Q: The target is a bacterial HEAT repeat domain-containing protein: MMQASRNNLWLSKLTKIDLYQLIEEVKAGNSDAIAKATLFVAHESFGLWHNRARAKLCRHFKNHPPARENCDQMIDAVIQRLIDGRFSEQFIDQLSMAIRLDPKRMHAAAIAALTSEKAYVRRYAEQVIHILNSSSKAQLH

The starting nanobody, numbered sequentially rather than by an antibody scheme, is: QLQLVESGGGLVQAGGSMRLSCAASRNIDDDVMGWHRQAPGKQRELVAKILDKFTAYADSVKGRFTISRDNTKNTVYLQMNSLKVEDTAVYYCAAVLIETGPRYWGQGTQVTVSS

In silico complex, binder last:
């Protein structure tokens, strides 16, 4: 309980400089940085540049996926954010990553999100479905 | 064909608790399940929904209501705590089938919260 709370608190202490360093270390393939970035993407944190850094990391992981366990942790967080309607305007990069990494689960999440009482959630859900239909049509294998 | 049967409704005093159940006629593990409610003269509104381990709630019930399910019984629950008179409504279980899209509804169960 307290240990999990302290882990979340340290994420909110990350400065802009810390976040840029983290992103560079992730791009370099540093395993400790990838683990730290996974926690940062998967958990709530508030601070200068946090949403922007999260978007940058998701753009990177979309094209350079980490281990399956890291991907699943981030995808779980994105699904919960979409379904609950807890996200900012920079959420699209999180969705794009999750759709690339697990299109089947994101389709189910979008169906659940279509029942939202919040119009902006329904619009994002429709966008997810549109992207999935376009990707399926474009990916002839 | 999917059938949904709600149970557990009734009369309860404000501040009390009640648990609703929704028994499905077949496996619902992969479906979006939810509870809606309709008060007299009002439109039906979403209360809570569940997909796999992920849940979401209407703002008016957050912190007071909990949706859950028991996959071994094909049953979805709504635990309602700290009930208010404004929670008085007919509560409906709903399912949305991911592959086909049609929504299925139960017959509803009345919940009445008295002061």
């Amino acid at each position: 309980m307290m240990q999990a709370s302290r882990n979340n608190l340290w994420l909110s202490k990350l400065t802009k400089i810390d976040l840029y360093q983290l992103i560079e270390e992730v791009k370099a393939g540093n395993s400790d940085a990838i683990a730290k970035a996974t926690l940062f993407v998967a958990h709530e944190s508030f601070g200068l540049w946090h949403n922007r850094a999260r978007a940058k990391l998701c753009r990177h992981f979309k094209n350079h996926p980490p281990a399956r366990e890291n991907c699943d942790q981030m995808i779980d967080a994105v699904i919960q954010r979409l379904i609950d309607g807890r996200f900012s305007e920079q959420f699209i990069d999180q969705l794009s990553m999750a759709i690339r990494l697990d299109p089947k689960r994101m389709h189910a999440a979008a169906i659940a999100a279509l029942t939202s009482e919040k119009a902006y959630v329904r619009r994002y859900a429709e966008q997810v479905i549109h992207i999935l239909n376009s990707s399926s049509k474009a990916q002839l294998h | 064909q999917l059938q949904l049967v709600e149970s557990g409704g009734g009369l309860v005093q404000a501040g009390g608790s009640m648990r609703l159940s929704c028994a499905a006629s077949r496996n619902i593990d992969d479906d979006v399940m939810g509870w809606h409610r309709q008060a007299p003269g009002k439109q039906r509104e979403l209360v809570a929904k569940i997909l796999d381990k992920f849940t979401a709630y209407a703002d008016s019930v957050k912190g007071r209501f909990t949706i859950s399910r028991d996959n071994t019984k094909n049953t979805v629950y709504l635990q309602m705590n700290s009930l208010k008179v404004e929670d008085t409504a007919v509560y409906y279980c709903a399912a949305v089938l991911i592959e086909t899209g049609p929504r299925y509804w139960g017959q509803g169960t009345q919940v009445t919260v008295s002061s």

A: However plausible, the structures and binding effects here are computed, not measured.

Q: What does Val32Leu/Leu51Met do to the nanobody?

A: The calculation strongly disfavors it. Originally, Val32 in CDR1 rests against target Ala112, and Leu51 in CDR2 against target Ala108 and Ala112. With both replaced, the binder has no reliable placement. Longer side chains may not fit against these helical alanines, though either replacement could be responsible.

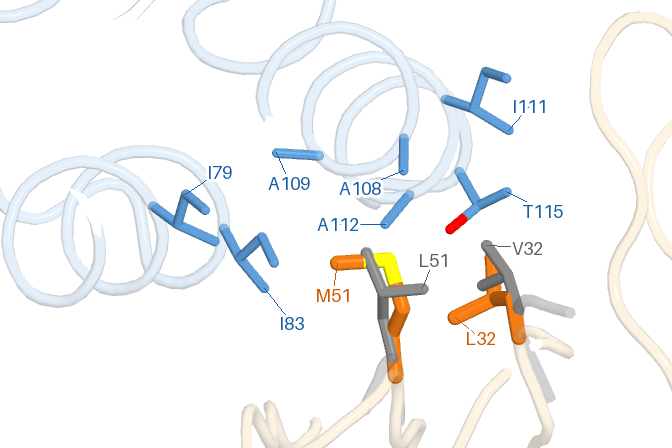
Val32Leu/Leu51Met is shown near target Ala108 and Ala112, with old side chains gray, new ones orange and target residues blue. Throughout, dashed lines are the polar contacts of just the one model drawn; the description keeps to bonds found in a majority of the models.

Q: What about Gly101Arg, in CDR3?

A: By the model, this design is more likely to bind, and it becomes the incumbent. Glycine has no consistent contact, whereas arginine lies against target Ile111, probably using the hydrocarbon stretch of its long side chain.

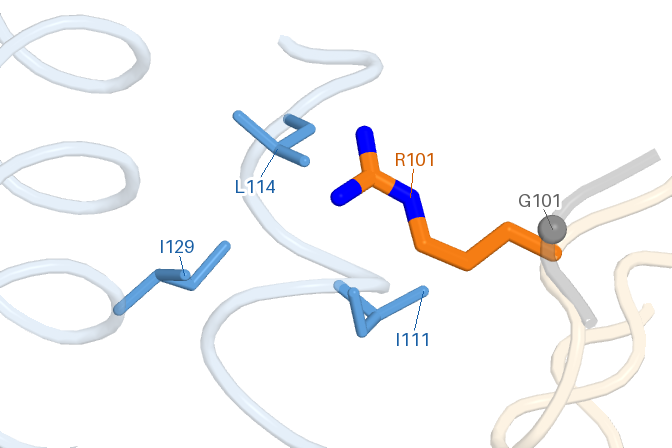
Gly101Arg is shown with target Ile111, Leu114 and Ile129.

Q: How does Lys49Gln/Arg101Leu compare with that incumbent?

A: It is disfavored by the calculation. In CDR2, Gln49 keeps lysine's hydrogen bonds to target Thr115 and the backbone of Ala112, but Leu101 loses the contact with target Ile111. That suggests position 101 as the cause, without isolating it.

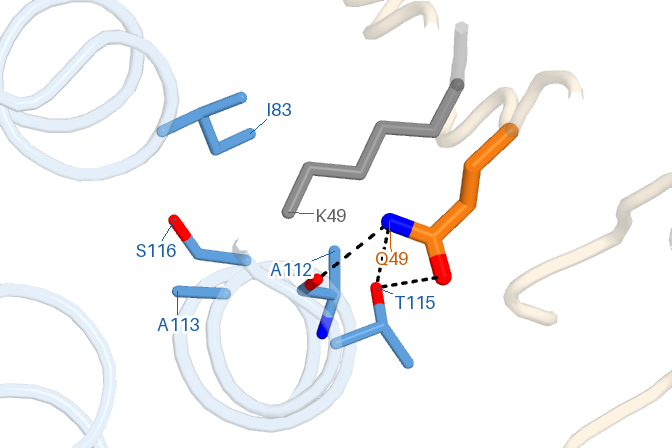
Lys49Gln appears beside target Ala112 and Thr115.

Q: And Asp29Ser/Ile98Val?

A: The calculation favors it, so both replacements join Arg101 in the incumbent. Position 29 in CDR1 has no lasting contact either way, and Val98 in CDR3 meets target Ala108 and Ile111 as isoleucine does. The contacts do not explain the gain.

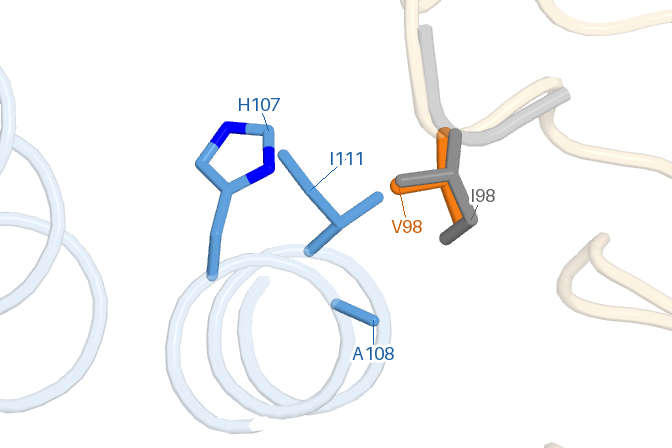
Ile98Val is drawn with target His107, Ala108 and Ile111.

Q: What happens with Lys53Arg/Arg103Ser?

A: Binding becomes less likely, by the model. Arg53 in CDR2 preserves the salt bridge to target Asp76 but brings its positive charge near target Arg105, which may repel it. In CDR3, Ser103 gives up a glancing contact with target Thr115, while Val96 gains one with target Ile111. Neither replacement can be singled out.

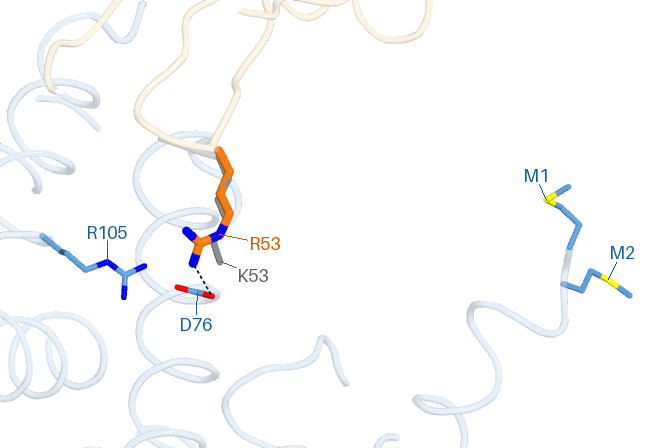
Lys53Arg is shown with target Asp76 and Arg105.

Q: How does Phe54Asn fare on its own?

A: It is heavily disfavored by the calculation. The Phe54 ring in CDR2 covers Asp76, Ile79 and Gln80 on a target helix, and with asparagine no dependable binding arrangement emerges. A small polar side chain apparently cannot replace that broad surface.

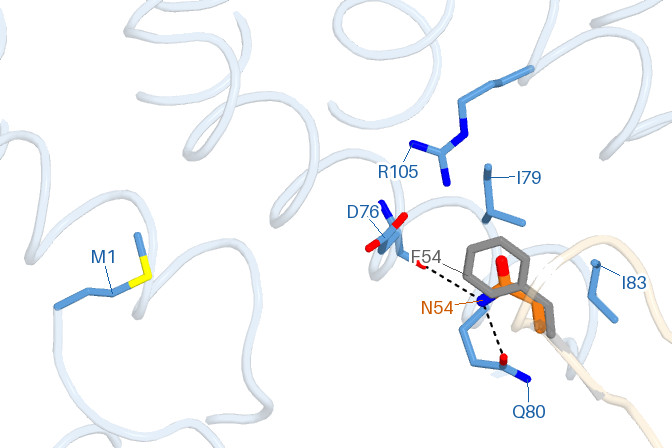
Phe54Asn appears with target Asp76, Ile79 and Gln80.

Q: What about Phe54Leu/Val96Leu?

A: This design is far less likely to bind, by the model, which cannot place it with confidence. Leucine keeps position 54 hydrophobic but lacks the flat ring, which may matter. Val96 only grazes target Ile111 in the incumbent, although enlarging it could also contribute.

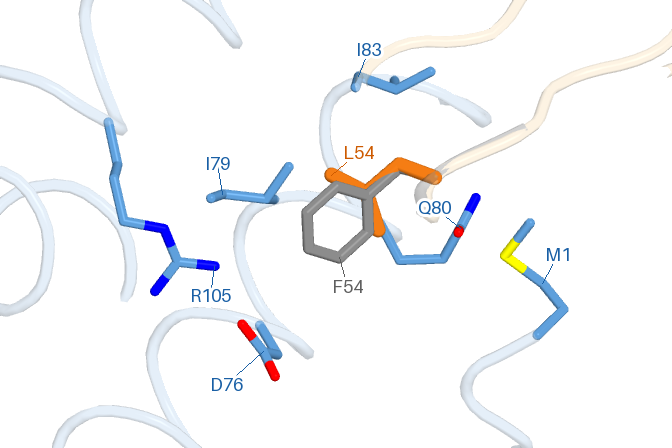
Phe54Leu is overlaid on the earlier design's pose, near target Asp76, Ile79 and Gln80.

Q: What does Thr55Trp do in CDR2?

A: The calculation neither favors nor disfavors it, and the incumbent keeps Thr55. The hydrogen bond to target Gln80 comes from the binder's backbone, so it survives the replacement. Tryptophan adds contact with that glutamine, and Arg101 reaches target Ile129, without evident benefit.

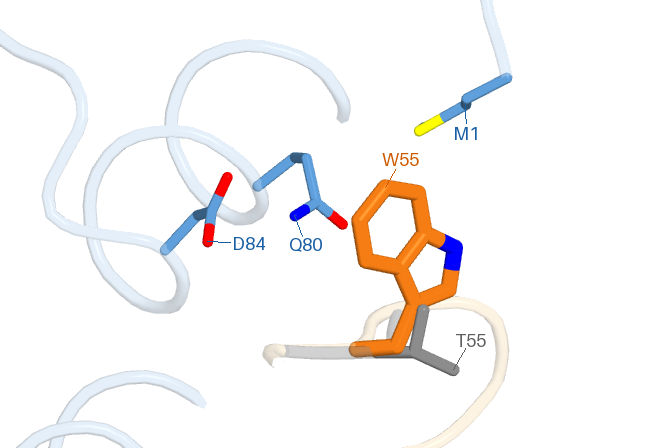
Thr55Trp is drawn near target Gln80 and Asp84.

Q: And Phe54Tyr/Pro102Glu?

A: The model makes this pair more likely to bind, and both replacements enter the incumbent. Tyr54 retains a ring against target Asp76 and Ile79, touches Ile83 instead of Gln80, and adds hydrogen bonds to target Asp76 and Arg105. Position 102 in CDR3 has no persistent contact before or after. Tyrosine's hydroxyl is thus the likelier explanation, though the two changes are not separated.

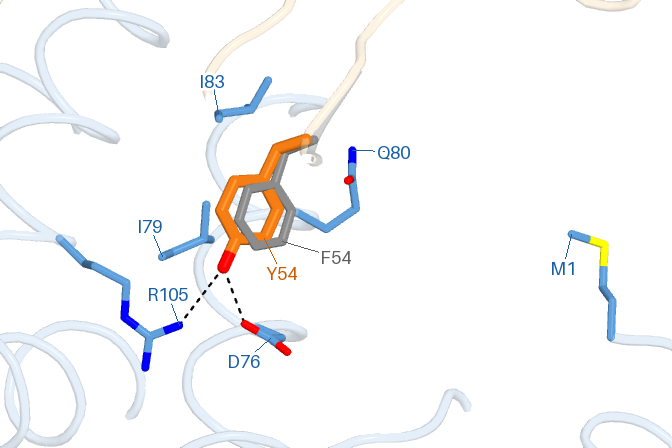
Phe54Tyr is shown among target Asp76, Ile79, Ile83 and Arg105.

Q: Where does Leu51Trp/Tyr54Leu stand?

A: The calculation disfavors it by a wide margin. Trp51 adds target Ile79 and Ala109 to leucine's contacts, but Leu54 loses tyrosine's hydrogen bonds. Elsewhere, Val32 leaves target Ile111, and hydrogen bonds disappear between framework Leu46 and target Glu117 and between Lys49 and target Ala112. Such scattered losses suggest that the binder shifts.

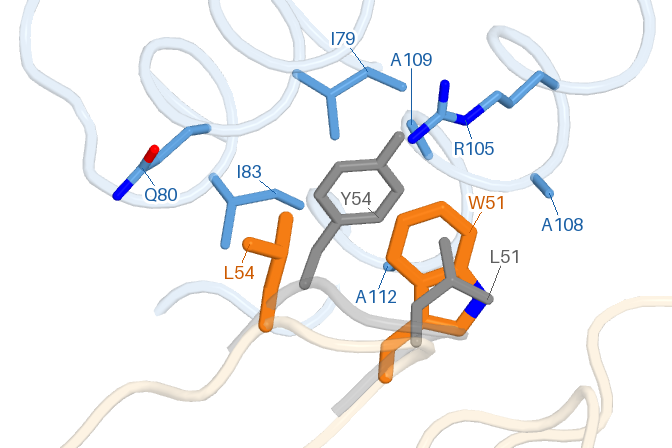
Leu51Trp/Tyr54Leu appears with target Ile79, Gln80, Ala108, Ala109 and Ala112.

Q: How about Val96Ile/Arg103Gln?

A: It is about as likely to bind, by the model, so the incumbent stays. Ile96 meets target Ile111 as valine does, and Gln103 drops arginine's faint contact with target Thr115. Leu46 also eases off target Glu117, and Val98 off target Ile111, at little apparent cost.

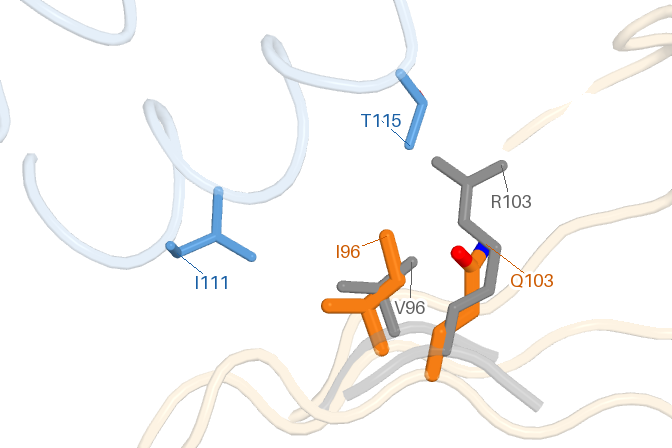
Val96Ile/Arg103Gln is drawn with target Ile111 and Thr115.

Q: What does Leu51Trp do alone?

A: It is strongly disfavored by the calculation. Tryptophan keeps target Ala108 and Ala112 and adds Ala109, while Tyr54 gains target Gln80. However, Val32 and Arg101 both lose target Ile111. The bulky ring plausibly props the binder away from the helix, so a local gain costs contacts elsewhere.

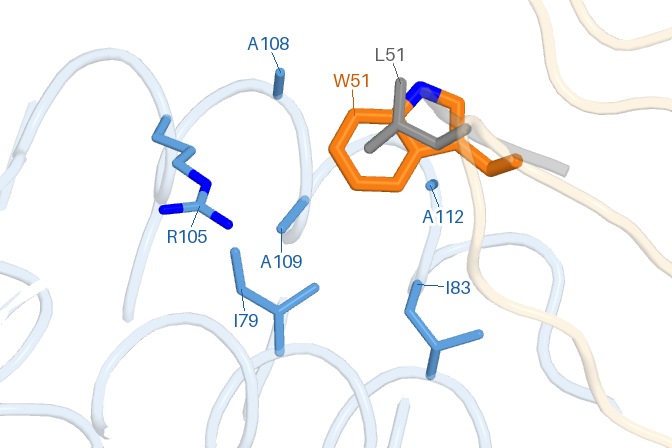
Leu51Trp is shown beside target Ala108, Ala109 and Ala112.

Q: And Lys49Ser/Arg101Ile?

A: By the model, this design is less likely to bind. The short Ser49 merely brushes target Thr115, losing lysine's hydrogen bonds. Ile101 still meets target Ile111 but cannot form the salt bridge that Arg101 makes with target Glu126 in this incumbent. Either loss could matter. Lys53 also settles against target Asp76, and binder Lys62 nears the like-charged target Lys118.

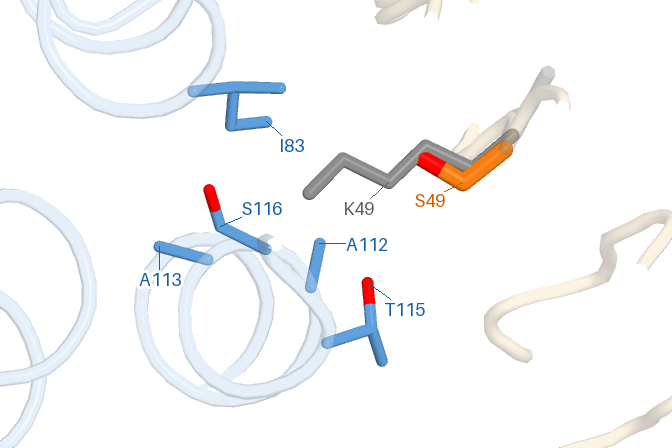
Lys49Ser appears near target Ala112 and Thr115.

Q: What comes of Leu51Met/Tyr54Arg?

A: The calculation sharply disfavors it and yields no trustworthy bound position. Leucine's fit against the target alanines and tyrosine's ring and hydroxyl are replaced together. Arg54 might also be repelled by target Arg105, but there are no reliable contacts to check that against.

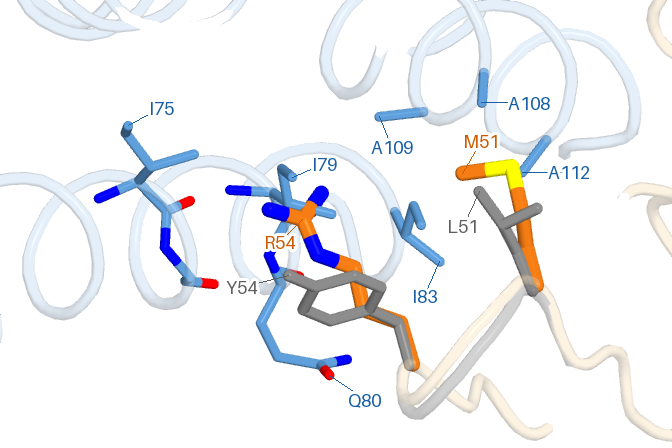
Leu51Met/Tyr54Arg is overlaid on the earlier design's pose, with target Asp76, Ile79, Ala108 and Ala112.

Q: How does Leu51Phe/Arg103Asn do?

A: Binding is much less likely, by the model. Like tryptophan, Phe51 adds target Ala109 to leucine's contacts, while Asn103 loses the light touch on target Thr115. The contacts alone do not explain so large a drop. Since the design containing Gln103 holds level, ring bulk at position 51 is the stronger suspect.

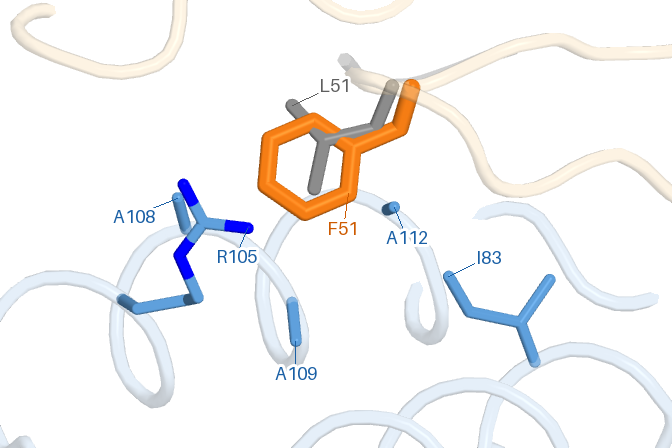
Leu51Phe is drawn with target Ala108, Ala109 and Ala112.

Q: What about Ala56Leu/Arg101Trp?

A: That pair is heavily disfavored by the calculation. Leu56 in CDR2 touches target Ile83 as alanine does, and Lys53 gains contact with target Asp76. Trp101 spreads over target Ile111, Leu114 and Ile129 but forfeits the salt bridge to Glu126. The lost charge, crowding at position 56, or both may be responsible.

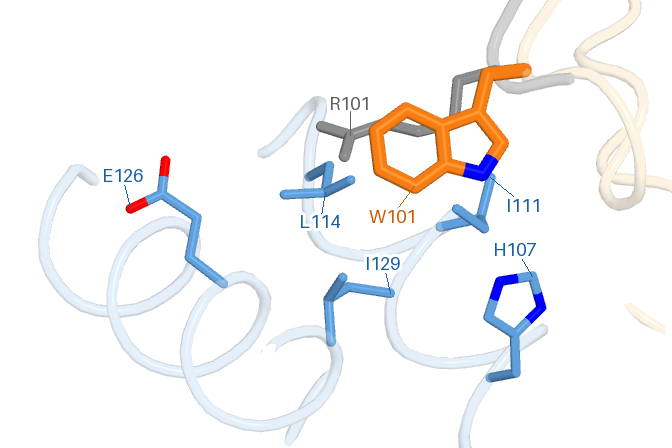
Arg101Trp is shown among target Ile111, Leu114, Glu126 and Ile129.

Q: And Tyr54Leu/Leu97Val?

A: The model finds it far less likely to bind. Leu54 stays against target Asp76 and Ile79 but loses Ile83 and the hydrogen bonds. Val97 in CDR3 loses a marginal contact with target Ile111. Leu51 gains target Ala109 and Val98 gains target His107, while Val32 leaves target Ile111 and Leu46 leaves target Glu117. Every design with Leu54 falls far behind, which implicates it, although it never appears alone.

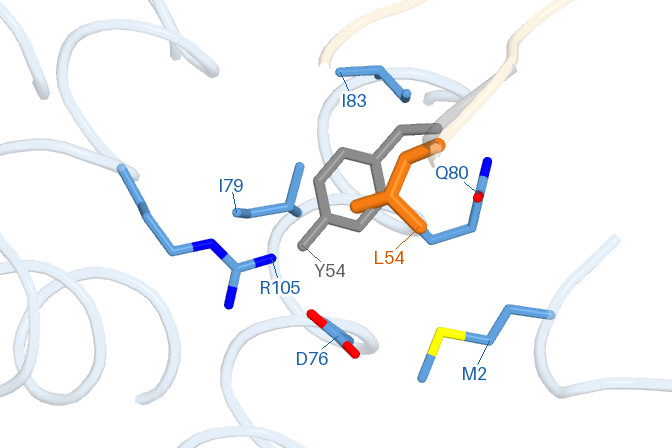
Tyr54Leu appears with target Asp76, Ile79, Ile83 and Arg105.

Q: Which design ranks highest overall?

A: The incumbent carrying Asp29Ser/Phe54Tyr/Ile98Val/Gly101Arg/Pro102Glu is strongly favored by the calculation over the start, and its interface is confidently predicted. Its sequence is: QLQLVESGGGLVQAGGSMRLSCAASRNISDDVMGWHRQAPGKQRELVAKILDKYTAYADSVKGRFTISRDNTKNTVYLQMNSLKVEDTAVYYCAAVLVETRERYWGQGTQVTVSS

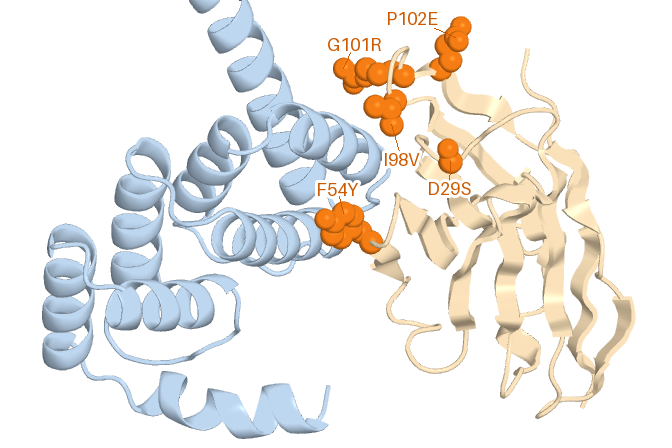
The whole complex shows the target in pale blue and the binder in pale orange, with side chains that differ from the start as orange spheres.

Q: What does this target want from a binder?

A: The predictions favor a closely fitting CDR2. Position 54 wants an aromatic ring against target Ile79, probably best as tyrosine, which also hydrogen-bonds to target Asp76 and Arg105. Position 51 wants leucine against target Ala108 and Ala112. Around them, the best design keeps Lys49 bonding to target Ala112 and Thr115, Lys53 pairing with target Asp76, and the small Ala56 beside target Ile83.

In CDR3, the predictions favor Arg101, which combines nonpolar contact with target Ile111 and a charge to match target Glu126. The binder's Val32, Val96 and Val98 gather around that same isoleucine. Position 55, which bonds through its backbone, tolerates tryptophan, and Val96Ile/Arg103Gln makes little difference.

The predictions argue most clearly against losing the ring at position 54 or placing a bulky one at 51. More tentatively, since the evidence comes from paired replacements, they disfavor methionine at 51, shorter side chains at 49, arginine at 53, leucine at 56 and hydrophobic substitutes for Arg101.